Mutations in a nanobody designed against TniQ

The site on TniQ, a protein from Bacteroidota, posed a mixed chemical problem: a binder had to cover aromatic and aliphatic side chains while satisfying the charges and exposed backbone groups among them. All structures and binding effects described here came from computation, with none measured.

Target sequence: MSDHSISIVPKISSYPEKIFKAQTILTWLVSENIVKPELSDCVLSIDSGYAVSEGARLITAYPDQLPFDLITNGLEVITERRVFYTGENGMEECICPHCKENIAQENWRFLNNWYKQLSDELICPLCNVGTEIHQFRFEPEWGFSDLGFTFWNWPLLKESFIASFKEKLGSDISIVYTHI

Starting nanobody: QVQLVESGGGVVQTGDSLMLSCTVSGHIDDVFITGWFRQTPRKQREFVAAIAILDGIVIYGNSVKGRFTVSRDNAKNMVYLRMNSLKPEDTAVYFCAVSSSLSLRSFVNQENLYWGQGTQVTVSS

The two are predicted to dock like this:
Amino acid sequence: MSDHSISIVPKISSYPEKIFKAQTILTWLVSENIVKPELSDCVLSIDSGYAVSEGARLITAYPDQLPFDLITNGLEVITERRVFYTGENGMEECICPHCKENIAQENWRFLNNWYKQLSDELICPLCNVGTEIHQFRFEPEWGFSDLGFTFWNWPLLKESFIASFKEKLGSDISIVYTHI
Amino acid sequence: QVQLVESGGGVVQTGDSLMLSCTVSGHIDDVFITGWFRQTPRKQREFVAAIAILDGIVIYGNSVKGRFTVSRDNAKNMVYLRMNSLKPEDTAVYFCAVSSSLSLRSFVNQENLYWGQGTQVTVSS
């Protein structure tokens, strides 16, 4: 049995007032009974998360696939810089916006400056030009932010729910599907 | 090109706690997963715990979940294993391991890992 997740991630490396936004989003999700308000050990993180609740049945077309019977069943709220990637297949495609080359087969250390908060740019290992990370085209899509929302073992989310989430975040978003 | 040095092993009593440390040095920018395995004589190495560096995901072996905690200190390039409620069956040589892969599944399956020399933990009745 393997775990999977869906992450909703703003296309902003450093989200303004991220702690207040995270609290606002969480309050909304709790008010809709989508997640429980209490922290528990329901996510694959060193931190705790917020377990799935009955209102989650309304935000998926597949309510019978919700992870009520799993220990790993909840929402993880991320407020630190993180790479949200797709998991076991690694980086399949990453196109540099400057040289247009696919750099997915290069050594992945080019991510380190962004991850370590030294820059919002990646320096392309082929052309050596620095470009803001969200300008690189990752296929399937990855996420790069210090604010994120990861739903562990949930089925596909309704597009209307994702649209509401995007509206509350006030930015473009990445939806990252992770399998581990 | 990665060097791993474990410390913190020893002899303790049933019910005690112990913390292992692992210093990771060398080409650390290529390290994406860190974790711990253990081995008793005549048995295969058993997965204990892992943490993925870029996304913070943690996973545990079934026999230690709820008792052991893996963590890391990026500034010091240290990996820790806190072991609580120790039992005689936790007696083993504990190995720190790292991977340049992003796959936790490959890590658990011991694919292409770099290994430390190990540190002995002995839990007395």

Residues were numbered sequentially along each chain, without an antibody numbering scheme. At the start, the binder's CDR1 loop met the target's helical residues around Trp108 and Arg109. CDR2 lay against Leu44, Arg82, Val83 and Tyr115, and CDR3 reached Tyr85, Glu88, Trp108 and Ile180. Each candidate was compared with its parent sequence, the best design up to that point.

Candidate 1. Ser101 to Gly, in CDR3, was predicted to be strongly affinity-enhancing. Neither residue held a steady target contact, but the binder's Ser103 and the backbones of Leu104 and Arg105 gained hydrogen bonds to target Glu88. Binder Arg105 lost its salt bridge to Glu88, and binder Asp30 its hydrogen bond to target Asn107. Glycine's backbone freedom may have let the loop settle around the carboxylate. This became the parent sequence.

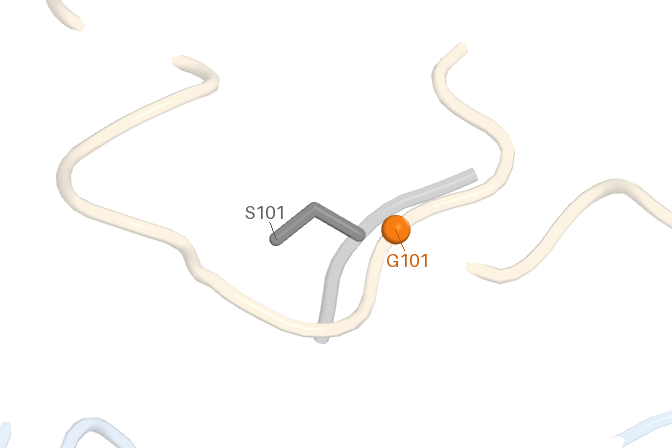
Ser101 to Gly, with no target residue near enough to draw; close-ups show the old side chain in gray, the new in orange and target residues in blue. Dashes in these pictures mark polar contacts in a single prediction; the text counts only contacts that most of the models share.

Candidate 2. With Asp29 to Tyr (CDR1) and Ser103 to Trp (CDR3) included, the binder was expected to fall far short of its parent. No reliable complex was obtained. Asp29 had made a salt bridge to target Lys116 and a backbone hydrogen bond to Asn112, while Ser103 had bonded to Glu88. Bulky aromatics plausibly suited these polar partners poorly, though neither mutation was tested alone.

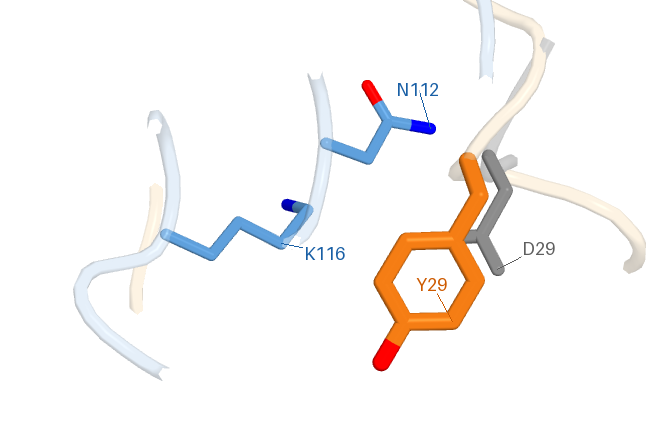
Asp29 to Tyr, beside target Asn112 and Lys116.

Candidate 3. Phe32 to Trp, in CDR1, rendered the binder much less potent in the prediction. Phenylalanine had rested against target Trp108, whereas the variant could not be placed with confidence. The larger indole may have fitted this aromatic contact less well.

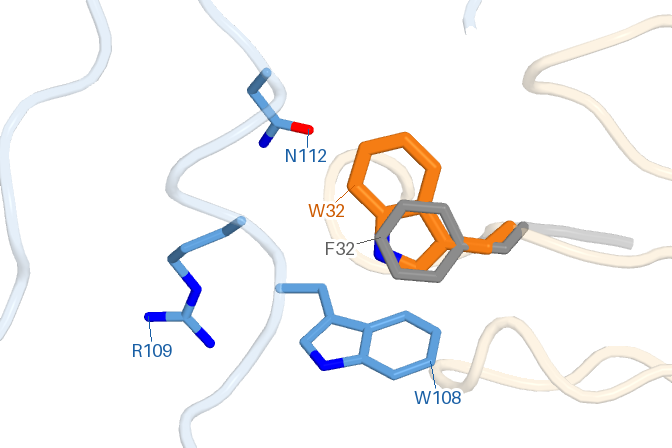
Phe32 to Trp, with target Trp108, Arg109 and Asn112.

Candidate 4. For the Leu54 to Phe variant, in CDR2, the modelled interface bound far worse. Leucine had nestled against target Val83 and Tyr115, with a hydrogen bond between its backbone and that of Val83. The variant's binding mode was uncertain, leaving no contacts to explain the loss.

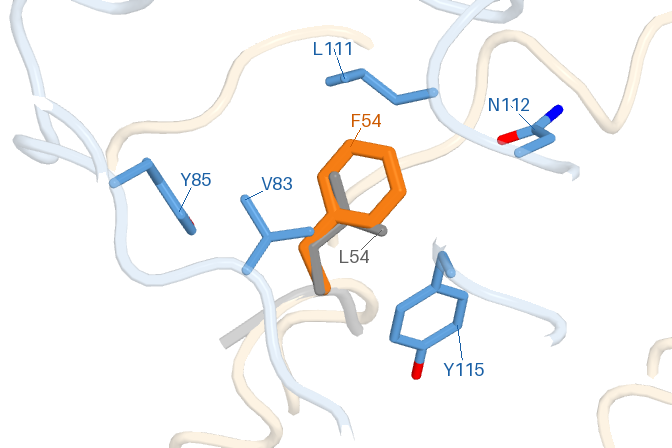
Leu54 to Phe, among target Val83, Tyr85, Leu111 and Tyr115.

Candidate 5. Leu54 to Phe together with Gly56 to Leu, both in CDR2, greatly weakened predicted affinity. Phe54 touched target Val83, Tyr85, Tyr115 and Trp142, and Leu56 leaned on Arg82, which glycine had only grazed. However, the backbone bonds from binder residues 54 and 58 to target Val83 and Leu44 disappeared, as did those from Asp29 and Leu104. Added nonpolar contact and a restored salt bridge from binder Arg105 to Glu88 apparently did not compensate.

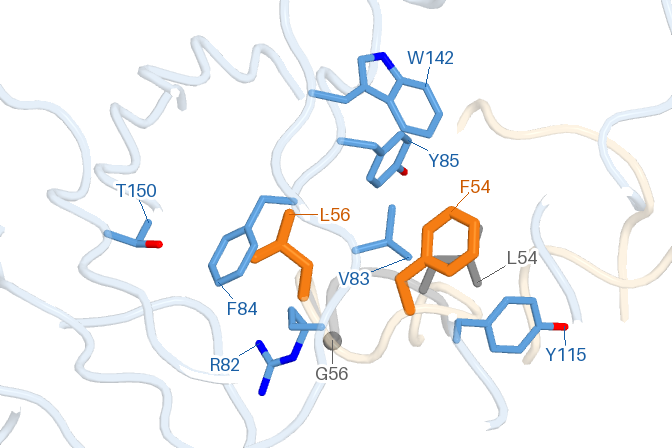
Leu54 to Phe and Gly56 to Leu, near target Arg82, Val83, Tyr85, Tyr115 and Trp142.

Candidate 6. Leu54 to Ile was computed to be strongly affinity-reducing. No dependable arrangement of the complex emerged. The isomers are similarly hydrophobic, so branching next to the backbone may have disturbed the fit against target Val83.

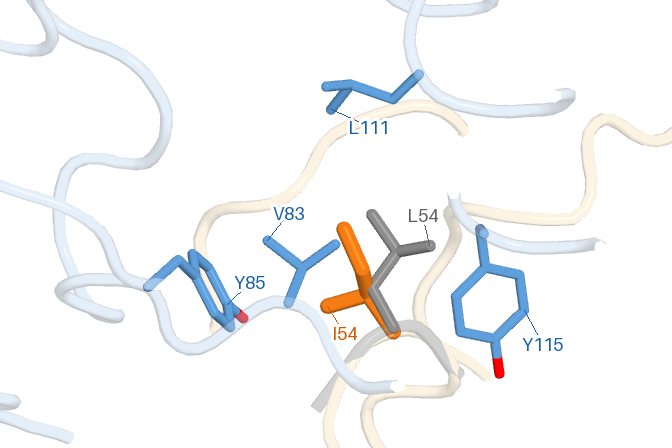
Leu54 to Ile, with target Val83, Tyr85, Leu111 and Tyr115.

Candidate 7. As long as it carried Leu102 to Tyr, in CDR3, the binder was expected to underperform its parent. Leucine had lain among target Tyr85, Trp108 and Trp142, with a backbone hydrogen bond to Tyr85. Tyrosine retained only Trp108, also bonding to that residue's backbone. Its hydroxyl may have drawn the ring away from the rest of the aromatic cluster.

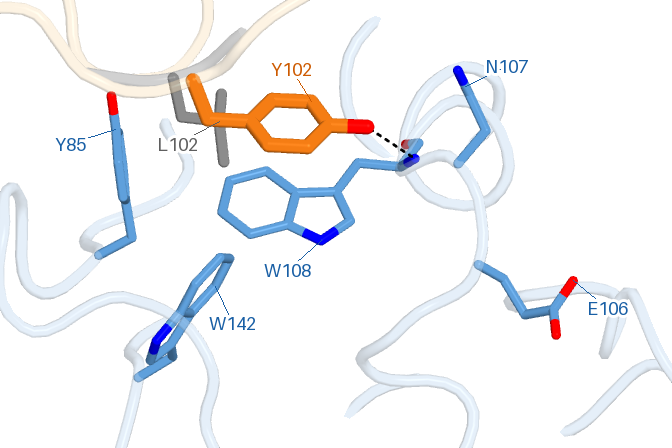
Leu102 to Tyr, beside target Tyr85, Trp108 and Trp142.

Candidate 8. Ile59 to Asn, in CDR2, made the binder far less potent by prediction. Isoleucine had only brushed target Leu44 and Ile180, and asparagine made no lasting contact. Binder Arg105 also lost a hydrogen bond to the Ile180 backbone. These small changes did not explain so large an effect, although isoleucine may have supported the binder's own loops.

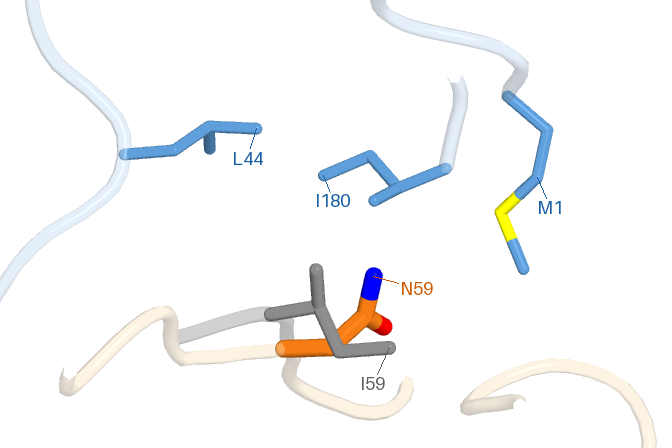
Ile59 to Asn, near target Leu44 and Ile180.

Candidate 9. For the variant combining Asp55 to Ser (CDR2) and Ser100 to Lys (CDR3), the interface was predicted to bind better. Ser55 preserved the backbone hydrogen bond to target Arg82 and the contact with Tyr85, so these required no carboxylate. Lys100 came lightly against target Trp108, where serine had made no steady contact, and binder Arg105 lost its bond to Ile180. The contacts did not explain the gain or assign it to either mutation. Both entered the parent sequence.

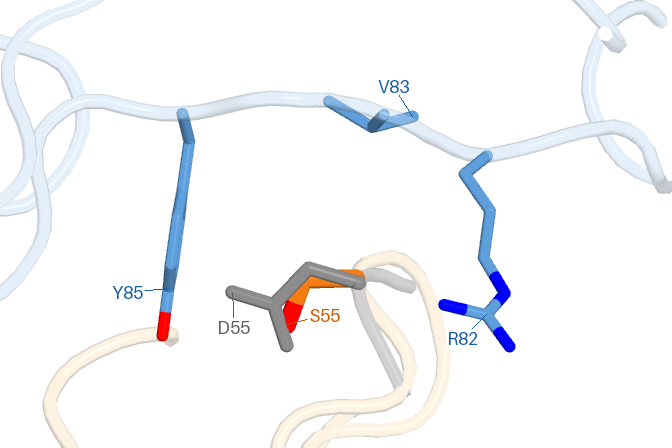
Asp55 to Ser, with target Arg82, Val83 and Tyr85.

Candidate 10. Leu102 to Phe left predicted affinity about as it was and was not retained. The ring kept target Tyr85 and Trp108 and reached Trp142, while the backbone bond to Tyr85 and the contact of binder Leu104 with Ile180 lapsed. Unlike tyrosine, phenylalanine stayed within the cluster, suggesting that nonpolar contact mattered more here than the hydrogen bond.

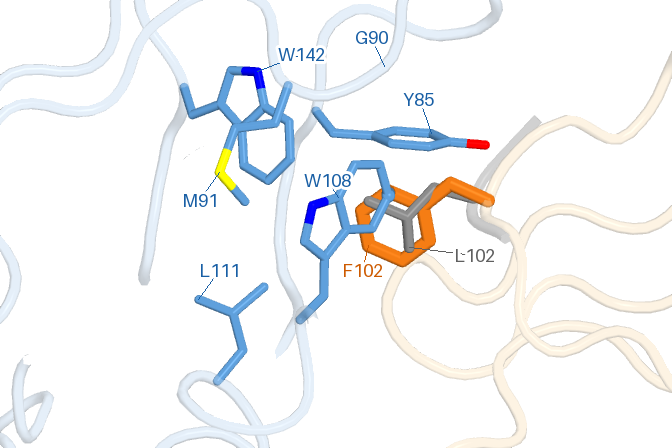
Leu102 to Phe, among target Tyr85, Trp108 and Trp142.

Candidate 11. The binder's Glu111 to Asn, in CDR3, was computed to be essentially affinity-neutral. Neither side chain engaged the target steadily, consistent with the charge contributing little. The parent sequence was kept.

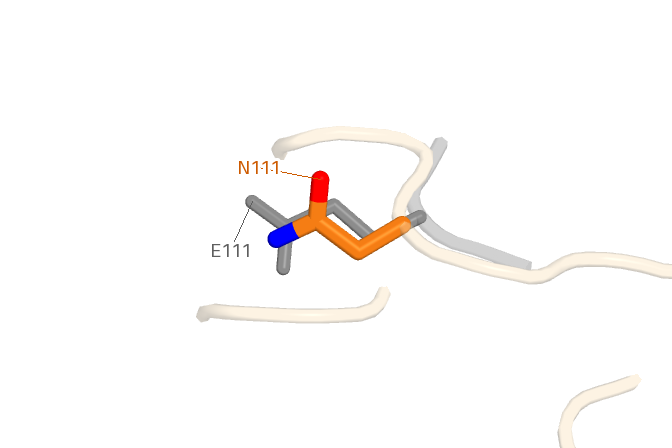
Glu111 to Asn, with no target residue close enough to appear.

Candidate 12. With Phe32 to Trp introduced into the current parent sequence, the binder was expected to underperform it. The indole extended from target Trp108 to Arg109 and Asn112, but binder Leu102 no longer lay against target Tyr85. The extra bulk may have been accommodated at the expense of CDR3.

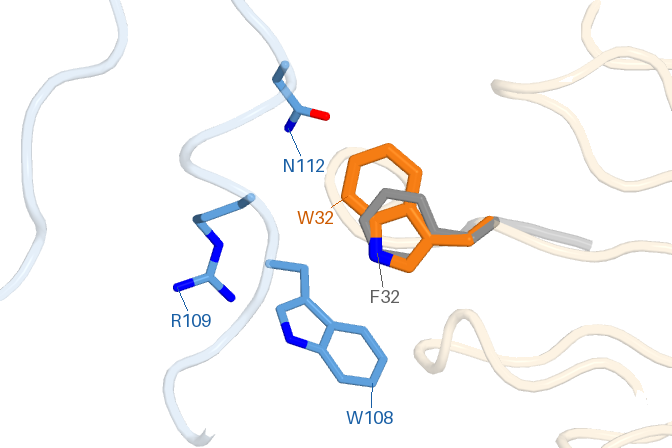
Phe32 to Trp, against target Trp108, Arg109 and Asn112.

Candidate 13. Asp29 to Trp with Gly56 to Asn rendered the modelled binder less potent. Trp29 kept the backbone bond to target Asn112, and Asn56 bonded to Glu80 and pressed against Arg82. Contacts appeared elsewhere, including a salt bridge from binder Lys65 to target Asp3, but binder Ile53 and Leu102 slipped off target Tyr115 and Tyr85, respectively. Peripheral gains seemed a poor exchange for these aromatic contacts.

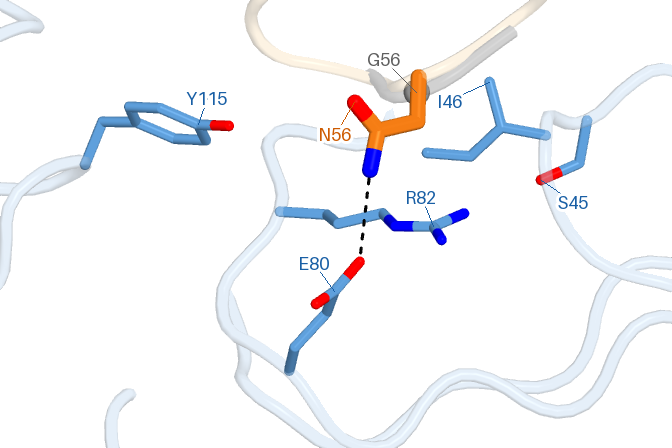
Gly56 to Asn, near target Glu80 and Arg82.

Candidate 14. For the Gly56 to Pro and Lys100 to Phe variant, predicted binding was far worse. Pro56 met target Arg82 and Phe100 made a backbone bond to Trp108, which also gained contacts from binder Asp30 and Leu54. Yet binder Ser55 and Asp29 lost their backbone bonds to Arg82 and Asn112, and Ile53 no longer rested on Tyr115. Proline may have distorted CDR2, although its effect was not isolated.

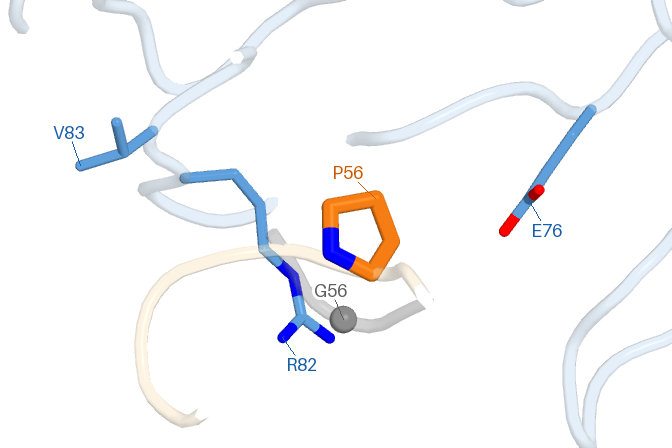
Gly56 to Pro, with target Glu76, Arg82 and Val83.

Candidate 15. Arg105 to Ser, in CDR3, improved predicted affinity for the target. In the current parent, arginine had formed a salt bridge with target Glu88; serine stayed against Glu88 and made a backbone hydrogen bond instead. In CDR1, Asp29 gained a salt bridge to target Arg109, and Asp30 gained close contact with it. The shorter side chain may have let both loops seat better. This became the parent sequence.

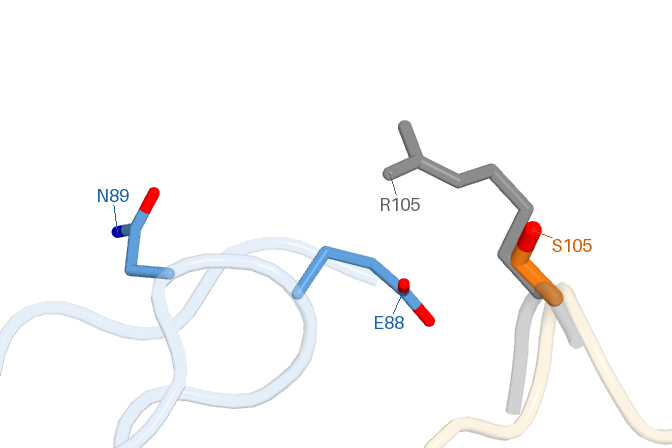
Arg105 to Ser, beside target Glu88 and Asn89.

Candidate 16. Asp30 to Glu was predicted to be roughly affinity-neutral and was not adopted. The salt bridge to target Arg109 survived, but the hydrogen bond to Asn107 did not. Binder Phe32 gained contact with target Asn112, and Leu104 lost its bond to Glu88. Keeping the negative charge appeared sufficient.

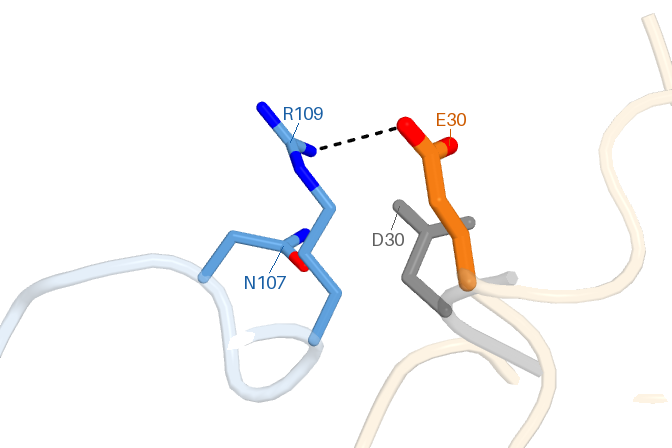
Asp30 to Glu, with target Asn107 and Arg109.

Candidate 17. With Val58 to Arg (CDR2) and Leu102 to Ile included, the binder was expected to trail its parent. Arg58 kept the backbone bond to target Leu44 but traded side-chain contact with Leu44 and Ser45 for Ile46 and a salt bridge to Asp47. Ile102 touched target Gly90 and Trp108 but left Tyr85. Binder Asp30, Ile53 and Leu104 also lost close contacts. The new charge pair apparently could not offset the looser fit, whichever mutation caused it.

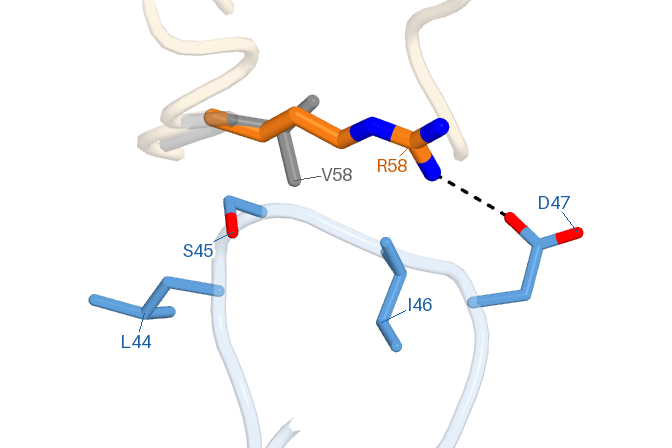
Val58 to Arg, along target Leu44, Ser45, Ile46 and Asp47.

Candidate 18. Asp29 to Glu with Leu54 to Phe left the binder about equally potent in the prediction. Glu29 kept the backbone bond to target Asn112 but lost Arg109, and binder Asp30 loosened from Asn107 and Arg109. Phe54 preserved the Val83 backbone bond and the contacts with Val83, Leu111 and Tyr115, adding Asn112. Its tolerance here, unlike in candidates 4 and 5, suggested dependence on the surrounding sequence. Neither mutation was retained.

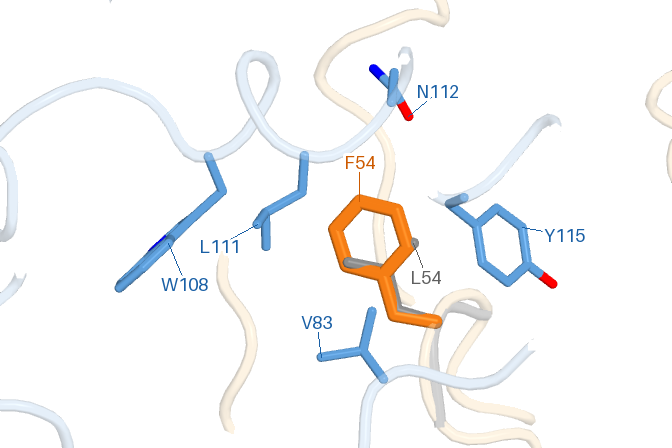
Leu54 to Phe, among target Val83, Leu111, Asn112 and Tyr115.

The best design was candidate 15, carrying Asp55 to Ser, Ser100 to Lys, Ser101 to Gly and Arg105 to Ser. It was predicted to bind far better than the starting nanobody, with a confidently modelled interface.

Final sequence: QVQLVESGGGVVQTGDSLMLSCTVSGHIDDVFITGWFRQTPRKQREFVAAIAILSGIVIYGNSVKGRFTVSRDNAKNMVYLRMNSLKPEDTAVYFCAVSKGLSLSSFVNQENLYWGQGTQVTVSS

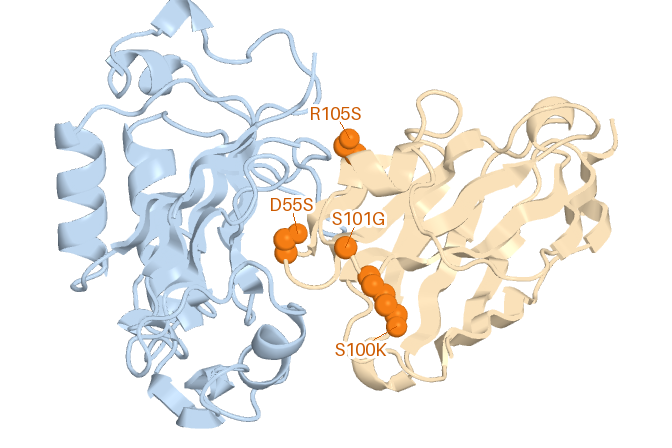
The final complex, with the target in pale blue, the binder in pale orange and side chains differing from the start as orange spheres.

The predictions favored moderately sized nonpolar residues against the target's hydrophobic surface: binder Phe32 on Trp108, Ile53 on Tyr115, Leu54 on Val83 and Leu111, and Leu or Phe at 102 against Tyr85 and Trp108. They also favored intact CDR2 backbone bonds to target Leu44, Arg82 and Val83. Target Glu88 was best served by hydrogen bonds from binder residues 103 to 105, with glycine at 101 and serine at 105, while target Arg109 was matched by acidic residues at binder positions 29 and 30. Ser55 and Lys100 helped as a pair.

Mutations to avoid, by the same predictions, were Trp at binder position 32, Ile at 54, Asn at 59 and Tyr at 102, while Phe at 54 was risky. Replacing Gly56 or placing an aromatic at 29 also accompanied losses, though only in paired mutations. Added bulk often made new contacts, but brought no predicted gain over small residues that left the existing fit intact.